A phenylalanine on one of the target's helices, with a methionine about a turn away, formed a nonpolar patch bordered by charged and polar side chains. The target was a BlaI/MecI/CopY family transcriptional regulator from Eubacteriales, and the binder was a nanobody. All structures and binding outcomes here are computational predictions, plausible estimates rather than measured results.

Target sequence: MAEIQLGVIEARYADMIWAHEPVTSSELVKMTAVEFNWKRTTAHNVLRRLIDKGLFRNENGVVTAVISRDEFYSMQSRQYVEDTFDGSLPAFLAAFMQGGKITADEAEEIRRMIDRAEE

Starting nanobody: QVQLVESGGGLVQPGGSLRLSCAASGFTFSKQVMGWFRQDPGKEREFVAALLVGLGLPAYADSVKGRFTISRDNAKNTLYLQMNNPKPEDTAVYYCARSSGKGSLLSASGYDYWGQGTQVTVSS

Here is the predicted structure of the unmutated complex.
């Protein structure tokens, strides 16, 4: 479970990279110092972990995405449902809804999404 | 030099199984998105499955979901496609490919290196 998900700081950094790529690792060090209050070593170490996971690549100091944010989270969410709920989206939704009710606006949007997916 | 070499194709009966392999070299395999595509003569290459190799996260075409499984062995730099319960419609040349990082992972245009292909024939 934890092996396929990003940690909190990894997810924050990944979002920054997806928003600015192509971007140099030097610029990322500056951005993370300002926005996250990170040391240079933290920025390098977290970037390395994201690259090792296959989300980004660093070619001659320029960082680019291997996979888009939407593609990554689509793959991750589908695998989570497969691993934890035996591929059953209804089982996942049932578990989610035990934590509280959804708003009327959310319910309507979900109904529209379901109608489009069935086409 | 990037090289992708598919193997494991052949004749399989409906309801049987077949495993395709793709040996990869010339790049760091674990840091890639890799894909399987298939092609009938005279048609465009059709997406089958993709894998974010480092995390082992897959995506599948709807037509193969639940029947095919993409996987890898990082120690052997090898991508796999396990084909369970194949149908005559799965008959095609199957290609291993590496994502360019640009375009859609669900489209052949998102991939910049390709193997030579391996034929899979599902008897009717």
């Amino acid at each position: 479970m934890a092996e396929i998900q990003l940690g909190v700081i990894e997810a924050r950094y990944a979002d920054m990279i997806w928003a600015h790529e192509p971007v140099t690792s030097s610029e990322l060090v500056k951005m993370t110092a300002v926005e996250f209050n990170w040391k240079r070593t933290t920025a390098h170490n977290v970037l390395r972990r994201l690259i090792d996971k296959g989300l980004f690549r660093n070619e001659n100091g320029v960082v680019t995405a291997v996979i888009s944010r939407d593609e990554f989270y689509s793959m991750q969410s589908r695998q989570y449902v497969e691993d934890t709920f035996d591929g059953s989206l209804p089982a996942f939704l049932a578990a989610f809804m035990q934590g509280g009710k959804i708003t009327a606006d959310e319910a309507e949007e979900i109904r529209r999404m379901i109608d489009r997916a069935e086409e | 030099q990037v090289q992708l070499v598919e193997s494991g194709g052949g004749l399989v009966q409906p309801g049987g199984s077949l495993r395709l392999s793709c040996a990869a070299s010339g790049f760091t395999f674990s840091k890639q998105v890799m894909g399987w595509f298939r092609q009938d003569p005279g048609k465009e290459r059709e997406f089958v499955a993709a894998l974010l190799v480092g995390l082992g996260l897959p995506a599948y075409a709807d037509s193969v979901k639940g029947r095919f499984t993409i996987s890898r062995d990082n120690a052997k730099n090898t991508l796999y496609l396990q084909m369970n319960n194949p149908k005559p419609e799965d008959t095609a040349v199957y290609y291993c490919a590496r994502s360019s990082g640009k375009g859609s992972l669900l489209s052949a245009s998102g991939y910049d290196y390709w193997g030579q292909g391996t034929q899979v024939t599902v008897s009717s």

Residues were numbered sequentially along each chain, without an antibody scheme. At the start, the binder's CDR2 loop covered the target's Phe72 and Met75, CDR3 lay near its Glu71, and CDR1 reached its Ile51 and Ile67. Each mutant was built from and compared with the current lead, initially this starting design.

Per the model, Leu55 to Glu in the binder's CDR2 probably impaired recognition of the target severely. The leucine had rested against the target's Lys53 and Phe72, and the mutant could not be placed reliably. Glutamate might have paired with the lysine, but putting a charge against the aromatic ring presumably cost more.

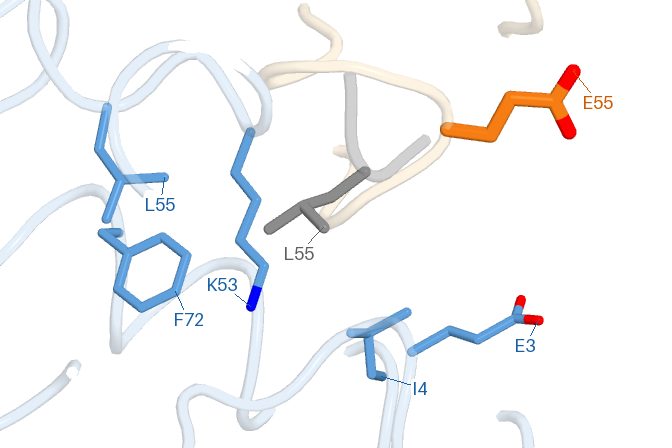
Leu55 to Glu, overlaid on the earlier pose near target Lys53 and Phe72, with the old side chain gray, the new one orange and target residues blue. Each close-up shows one of several predicted models, with close polar atoms joined by dashes; some don't hold up in repeat predictions, and the text doesn't count them.

Our model suggested that Leu105 to His in CDR3 greatly hindered recognition. The leucine had lain against the target's Ile67 and Glu71, with a backbone hydrogen bond to Glu71. No dependable complex emerged with histidine, whose flat, polar ring may have been a poor replacement for an aliphatic side chain.

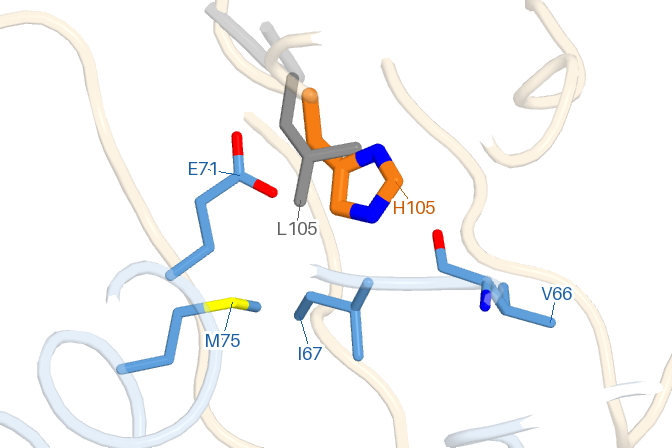
Leu105 to His, overlaid on the earlier pose near target Ile67, Glu71 and Met75.

Leu51 to Phe with Leu52 to Pro, both in CDR2, was predicted to disfavor binding strongly. Leu51 had only grazed the target's Met75, whereas Leu52 had covered its Gly54 and Phe72. The mutant's position was uncertain. Proline could have distorted the loop, or phenylalanine could have crowded it, and the pairing did not distinguish these causes.

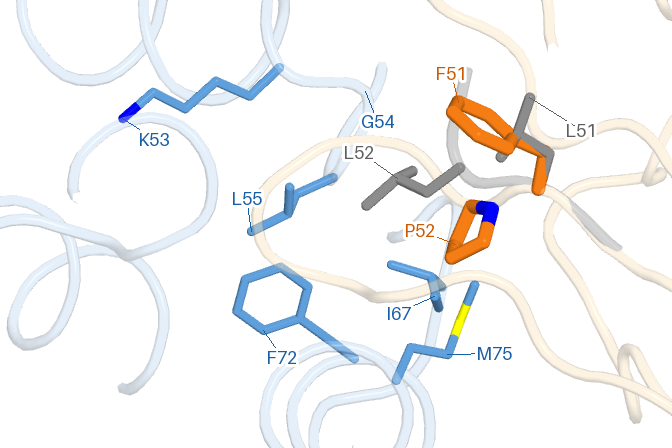
Leu51 to Phe and Leu52 to Pro, overlaid on the earlier pose near target Gly54, Phe72 and Met75.

Per the model, Leu57 to Phe in CDR2 with Ser104 to Thr in CDR3 probably weakened recognition sharply. Leu57 had nestled among the target's Ile4, Phe72, Met75, Gln76 and Gln79, while Ser104 only brushed Glu71. No trustworthy arrangement was found. The closely surrounded leucine seemed the likelier source of trouble, although this mutant did not isolate it.

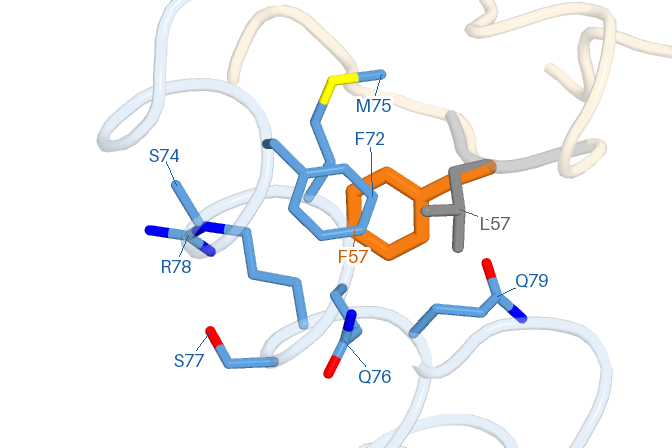
Leu57 to Phe, overlaid on the earlier pose near target Phe72, Met75, Gln76 and Gln79.

Our model suggested that Pro58 to Phe in CDR2 with Leu105 to Phe in CDR3 hindered recognition severely. Pro58 had leaned on the target's Gln79, and Leu105 on its Ile67 and Glu71. The mutant did not dock convincingly. Either ring might have been too bulky, and removing proline might also have loosened the loop.

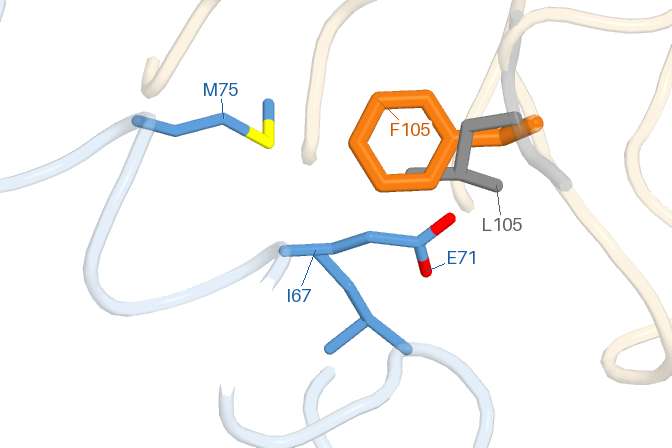
Leu105 to Phe, overlaid on the earlier pose near target Ile67, Glu71 and Met75.

Leu105 to Ile in CDR3 was predicted to favor binding, and this mutant became the current lead. Isoleucine kept the backbone hydrogen bond and side-chain contact with the target's Glu71 but exchanged Ile67 for Met75. Branching closer to the backbone perhaps fitted this helix better while preserving nonpolar character. The gain came despite losses elsewhere: the salt bridge from binder Lys31 to target Asp52, and the contacts of binder Leu52 with target Gly54 and binder Leu57 with target Ile4.

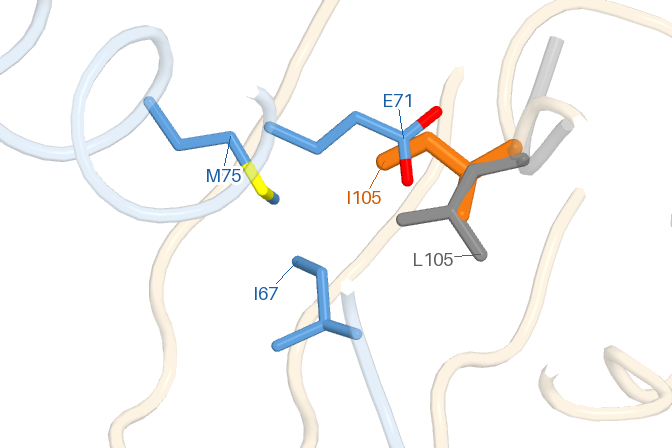
Leu105 to Ile, shown with target Ile67, Glu71 and Met75.

Per the model, Lys31 to Gln with Gln32 to Asn in CDR1 probably enhanced recognition, and both were carried forward. Lys31 had touched the target's Ile51, whereas Gln31 made a backbone hydrogen bond to the target's Arg57. Asn32 retained the hydrogen bond that Gln32 had made to the same arginine. Removing a positive charge near Arg57 may have helped the loop settle, but neither substitution could be credited alone.

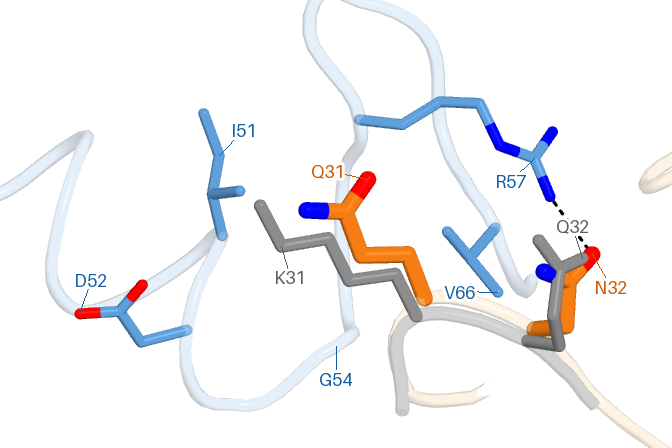
Lys31 to Gln and Gln32 to Asn, shown with target Ile51, Asp52 and Arg57.

Our model suggested that Leu55 to Asp in CDR2 greatly hindered recognition. In the current lead, this leucine contacted the target's Ile4, Lys53 and Phe72, and its backbone hydrogen-bonded to that of Lys53. The aspartate mutant had no reliable placement. As with glutamate, a carboxylate appeared unsuited to this largely nonpolar spot, despite the nearby lysine.

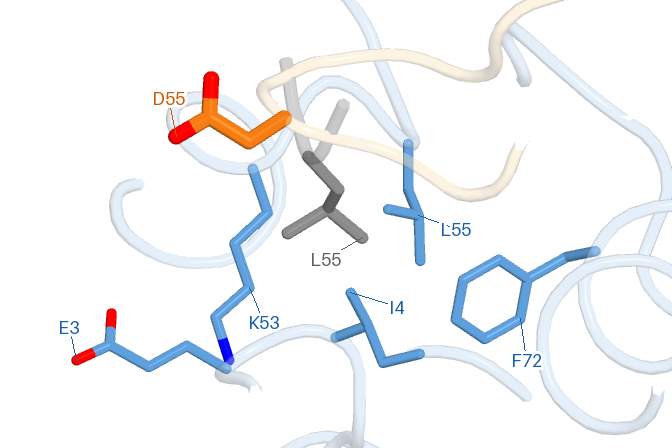
Leu55 to Asp, overlaid on the earlier pose near target Ile4, Lys53 and Phe72.

Met34 to Leu in CDR1 with Ser100 to Asp in CDR3 was predicted to favor binding, and the pair joined the current lead. Position 34 made no lasting contact with the target before or after, and Asp100 lost the serine's faint contact with target Arg57. Elsewhere, the binder's Leu52 gained contacts with the target's Ile67 and Met75. An indirect adjustment of the loops was plausible, but the substituted residues' own contacts did not explain the gain.

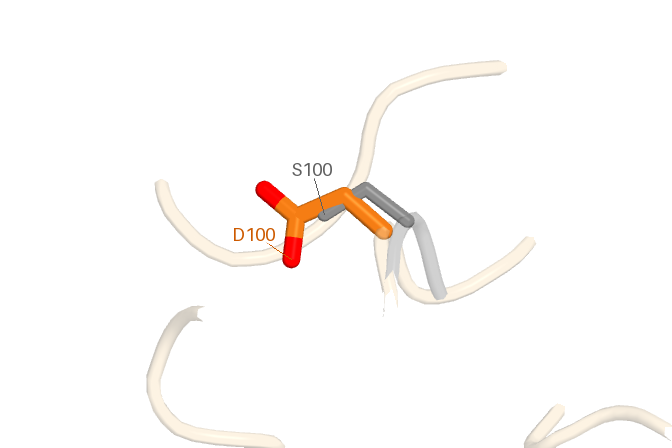
Ser100 to Asp, with no target residue close enough to be drawn.

Per the model, Leu57 to Phe in CDR2 with Ile105 to Asn in CDR3 probably impaired recognition severely. Phe57 touched the same target residues as the leucine, which by now included Ile4 again. Asn105 kept its contacts with the target's Glu71 and added a hydrogen bond there, but gave up Met75. The binder's Leu52 also left Met75, and its framework Lys65 lost a salt bridge that the lead had made with target Glu82. The extra hydrogen bond apparently could not repay these losses.

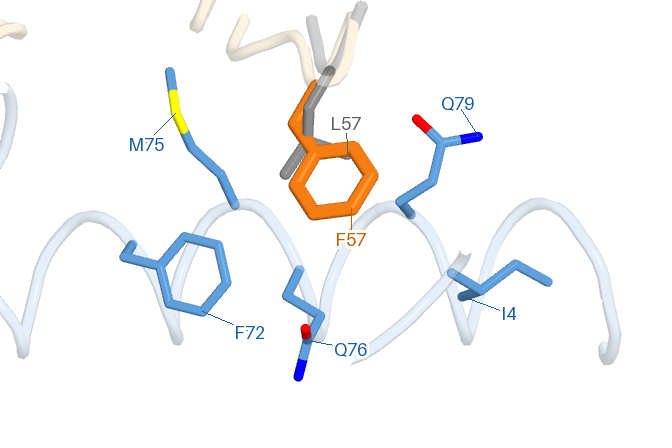
Leu57 to Phe, shown with target Ile4, Phe72, Met75, Gln76 and Gln79.

Our model suggested that Gly54 to Gln with Leu55 to Met in CDR2 left recognition about the same, so the current lead stayed. Gln54 pressed against the target's Lys53 and Gly54, which the glycine had only skimmed. Met55 kept the leucine's nonpolar contacts and reached the target's own Leu55, but lost the backbone hydrogen bond to Lys53. Binder Leu57 and Pro58 also parted from target Gln76 and Gln79, respectively. Gains and losses seemed to cancel, with methionine tolerated in this pairing.

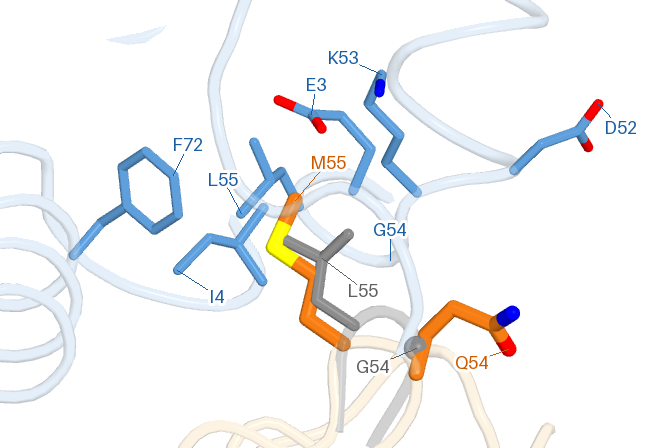
Gly54 to Gln and Leu55 to Met, shown with target Ile4, Lys53, Gly54, Leu55 and Phe72.

Leu57 to Phe alone in CDR2 was predicted to disfavor binding. The ring retained the target's Ile4, Met75 and Gln79 but lost Phe72 and Gln76. Nearby, binder Leu55 came off target Phe72, Leu52 off Ile67 and Pro58 off Gln79, although binder Gln31 gained contact with target Arg57. The larger side chain probably disturbed the seating of CDR2. Because this decline was milder than with Asn105 present, the asparagine had likely added harm of its own.

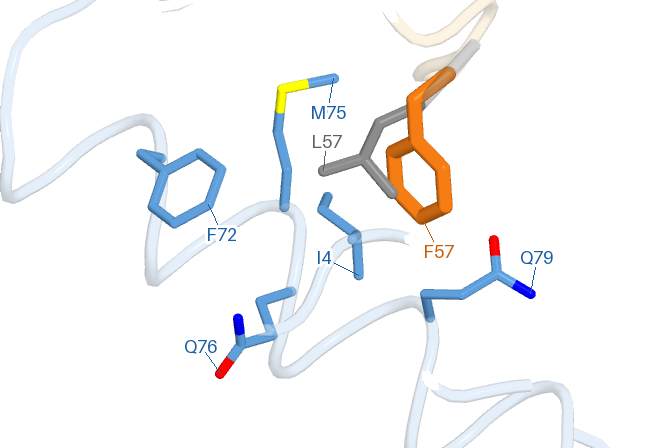
Leu57 to Phe, shown with target Ile4, Phe72, Met75, Gln76 and Gln79.

Per the model, Leu57 to Asn in CDR2 with Ile105 to Asp in CDR3 probably weakened recognition drastically. Both original side chains had covered the target's Met75, and the mutant yielded no credible complex. Polar replacements presumably removed that cover, while aspartate may also have been repelled by the target's Glu71. Their separate shares remained unknown.

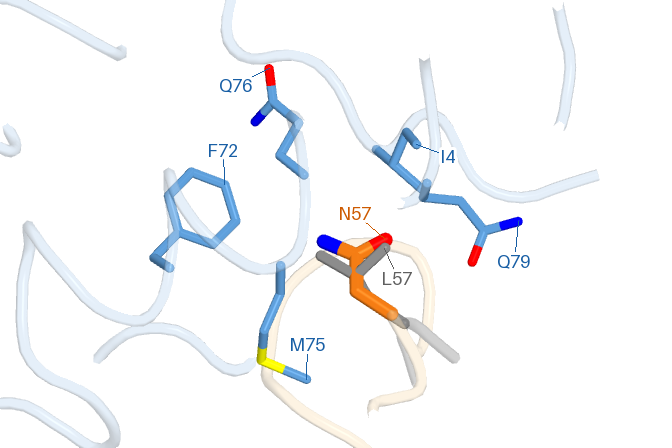
Leu57 to Asn, overlaid on the earlier pose near target Ile4, Phe72, Met75 and Gln79.

Our model suggested that Gly101 to Met with Ser104 to Tyr in CDR3 hindered recognition. The glycine had lightly touched the target's Ala65 and Val66, while methionine settled against its Arg57 and Val66. Tyrosine, like serine, made only marginal contact with Glu71. The salt bridge from binder Lys65 to target Glu82 disappeared. Added bulk or the loss of glycine's flexibility may have strained the loop, but the contacts gave no clear cause.

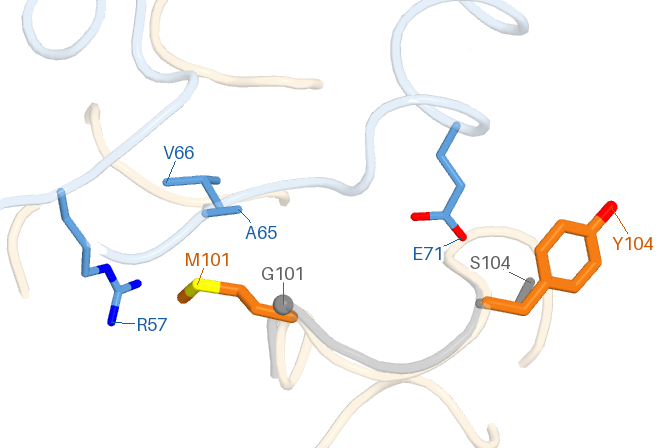
Gly101 to Met and Ser104 to Tyr, shown with target Arg57, Ala65, Val66 and Glu71.

Ser30 to Ala in CDR1 with Gly103 to Glu in CDR3 was predicted to have a roughly neutral influence on binding and was not kept. Both positions stayed at the fringe, position 30 near the target's Gly54 and position 103 near its Glu71. Binder Leu55 lost target Ile4, and the salt bridge from Lys65 to target Glu82 was again absent, which suggested that this bridge was not essential.

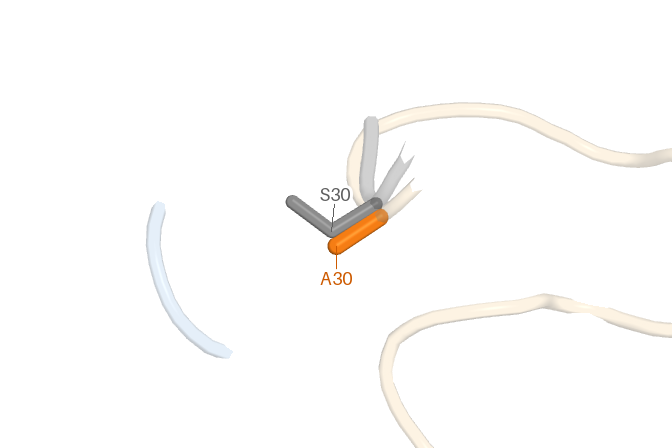
Ser30 to Ala, with no target residue close enough to be drawn.

Per the model, Gln31 to Trp in CDR1 with Ser104 to Asn in CDR3 probably impaired recognition severely. The binder shifted, and Trp31 merely grazed the target's Met97 in place of the backbone hydrogen bond to Arg57. Asn104 lost the serine's slight contact with Glu71. Binder Asn32 also lost its hydrogen bond to target Arg57, Leu52 left Met75, and Leu55 left Ile4. The large indole may have dislodged CDR1, although it was not tested alone.

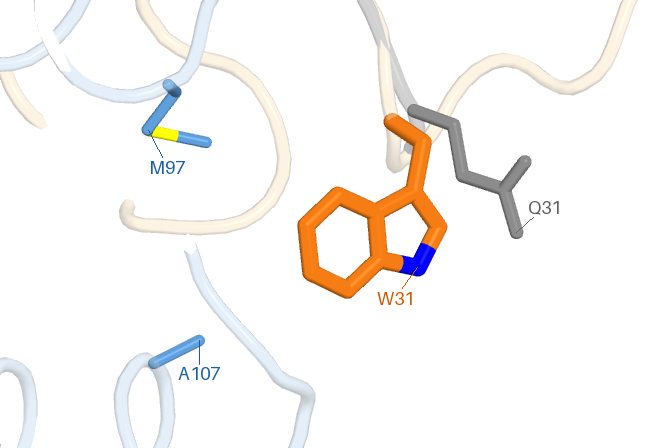
Gln31 to Trp, with the old binder laid onto the new pose near target Met97 and Ala107.

The best design overall carried Lys31 to Gln, Gln32 to Asn, Met34 to Leu, Ser100 to Asp and Leu105 to Ile. It was predicted to bind far better than the starting nanobody, with a confidently modelled interface.

Final nanobody: QVQLVESGGGLVQPGGSLRLSCAASGFTFSQNVLGWFRQDPGKEREFVAALLVGLGLPAYADSVKGRFTISRDNAKNTLYLQMNNPKPEDTAVYYCARSDGKGSILSASGYDYWGQGTQVTVSS

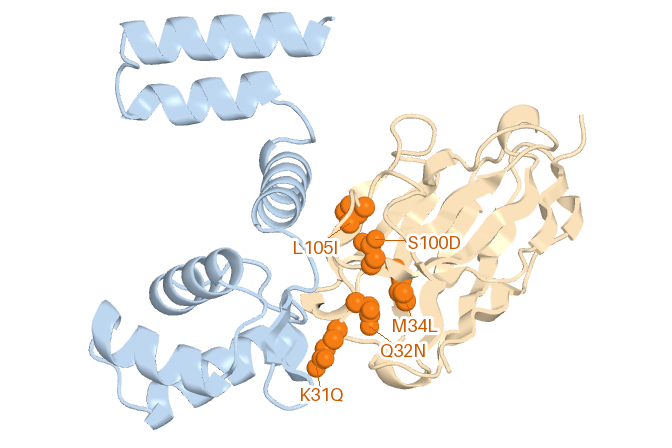
The whole final complex, with the target pale blue, the binder pale orange and side chains that differ from the start as orange spheres.

The predictions favored aliphatic side chains over the target's Phe72 and Met75, supplied by binder Leu52, Leu55, Leu57 and Ile105. Position 57 did better with leucine than phenylalanine, and position 105 did best with isoleucine, which touched Met75 while its backbone bonded to Glu71. Position 55 suited leucine, or methionine alongside Gln54. Around this core, the favored design placed the neutral amides Gln31 and Asn32 by the target's Arg57, Val33 against its Ile67, Pro58 against its Gln79 and Lys65 opposite its Glu82. Leu34 and Asp100 helped as a pair without steady target contact.

The predictions argued against acidic residues at binder position 55, phenylalanine at 57 and histidine at 105. On the weaker evidence of paired substitutions, they also discouraged proline at 52, asparagine at 57, asparagine, aspartate or phenylalanine at 105, and added bulk at 31, 51, 58, 101 or 104.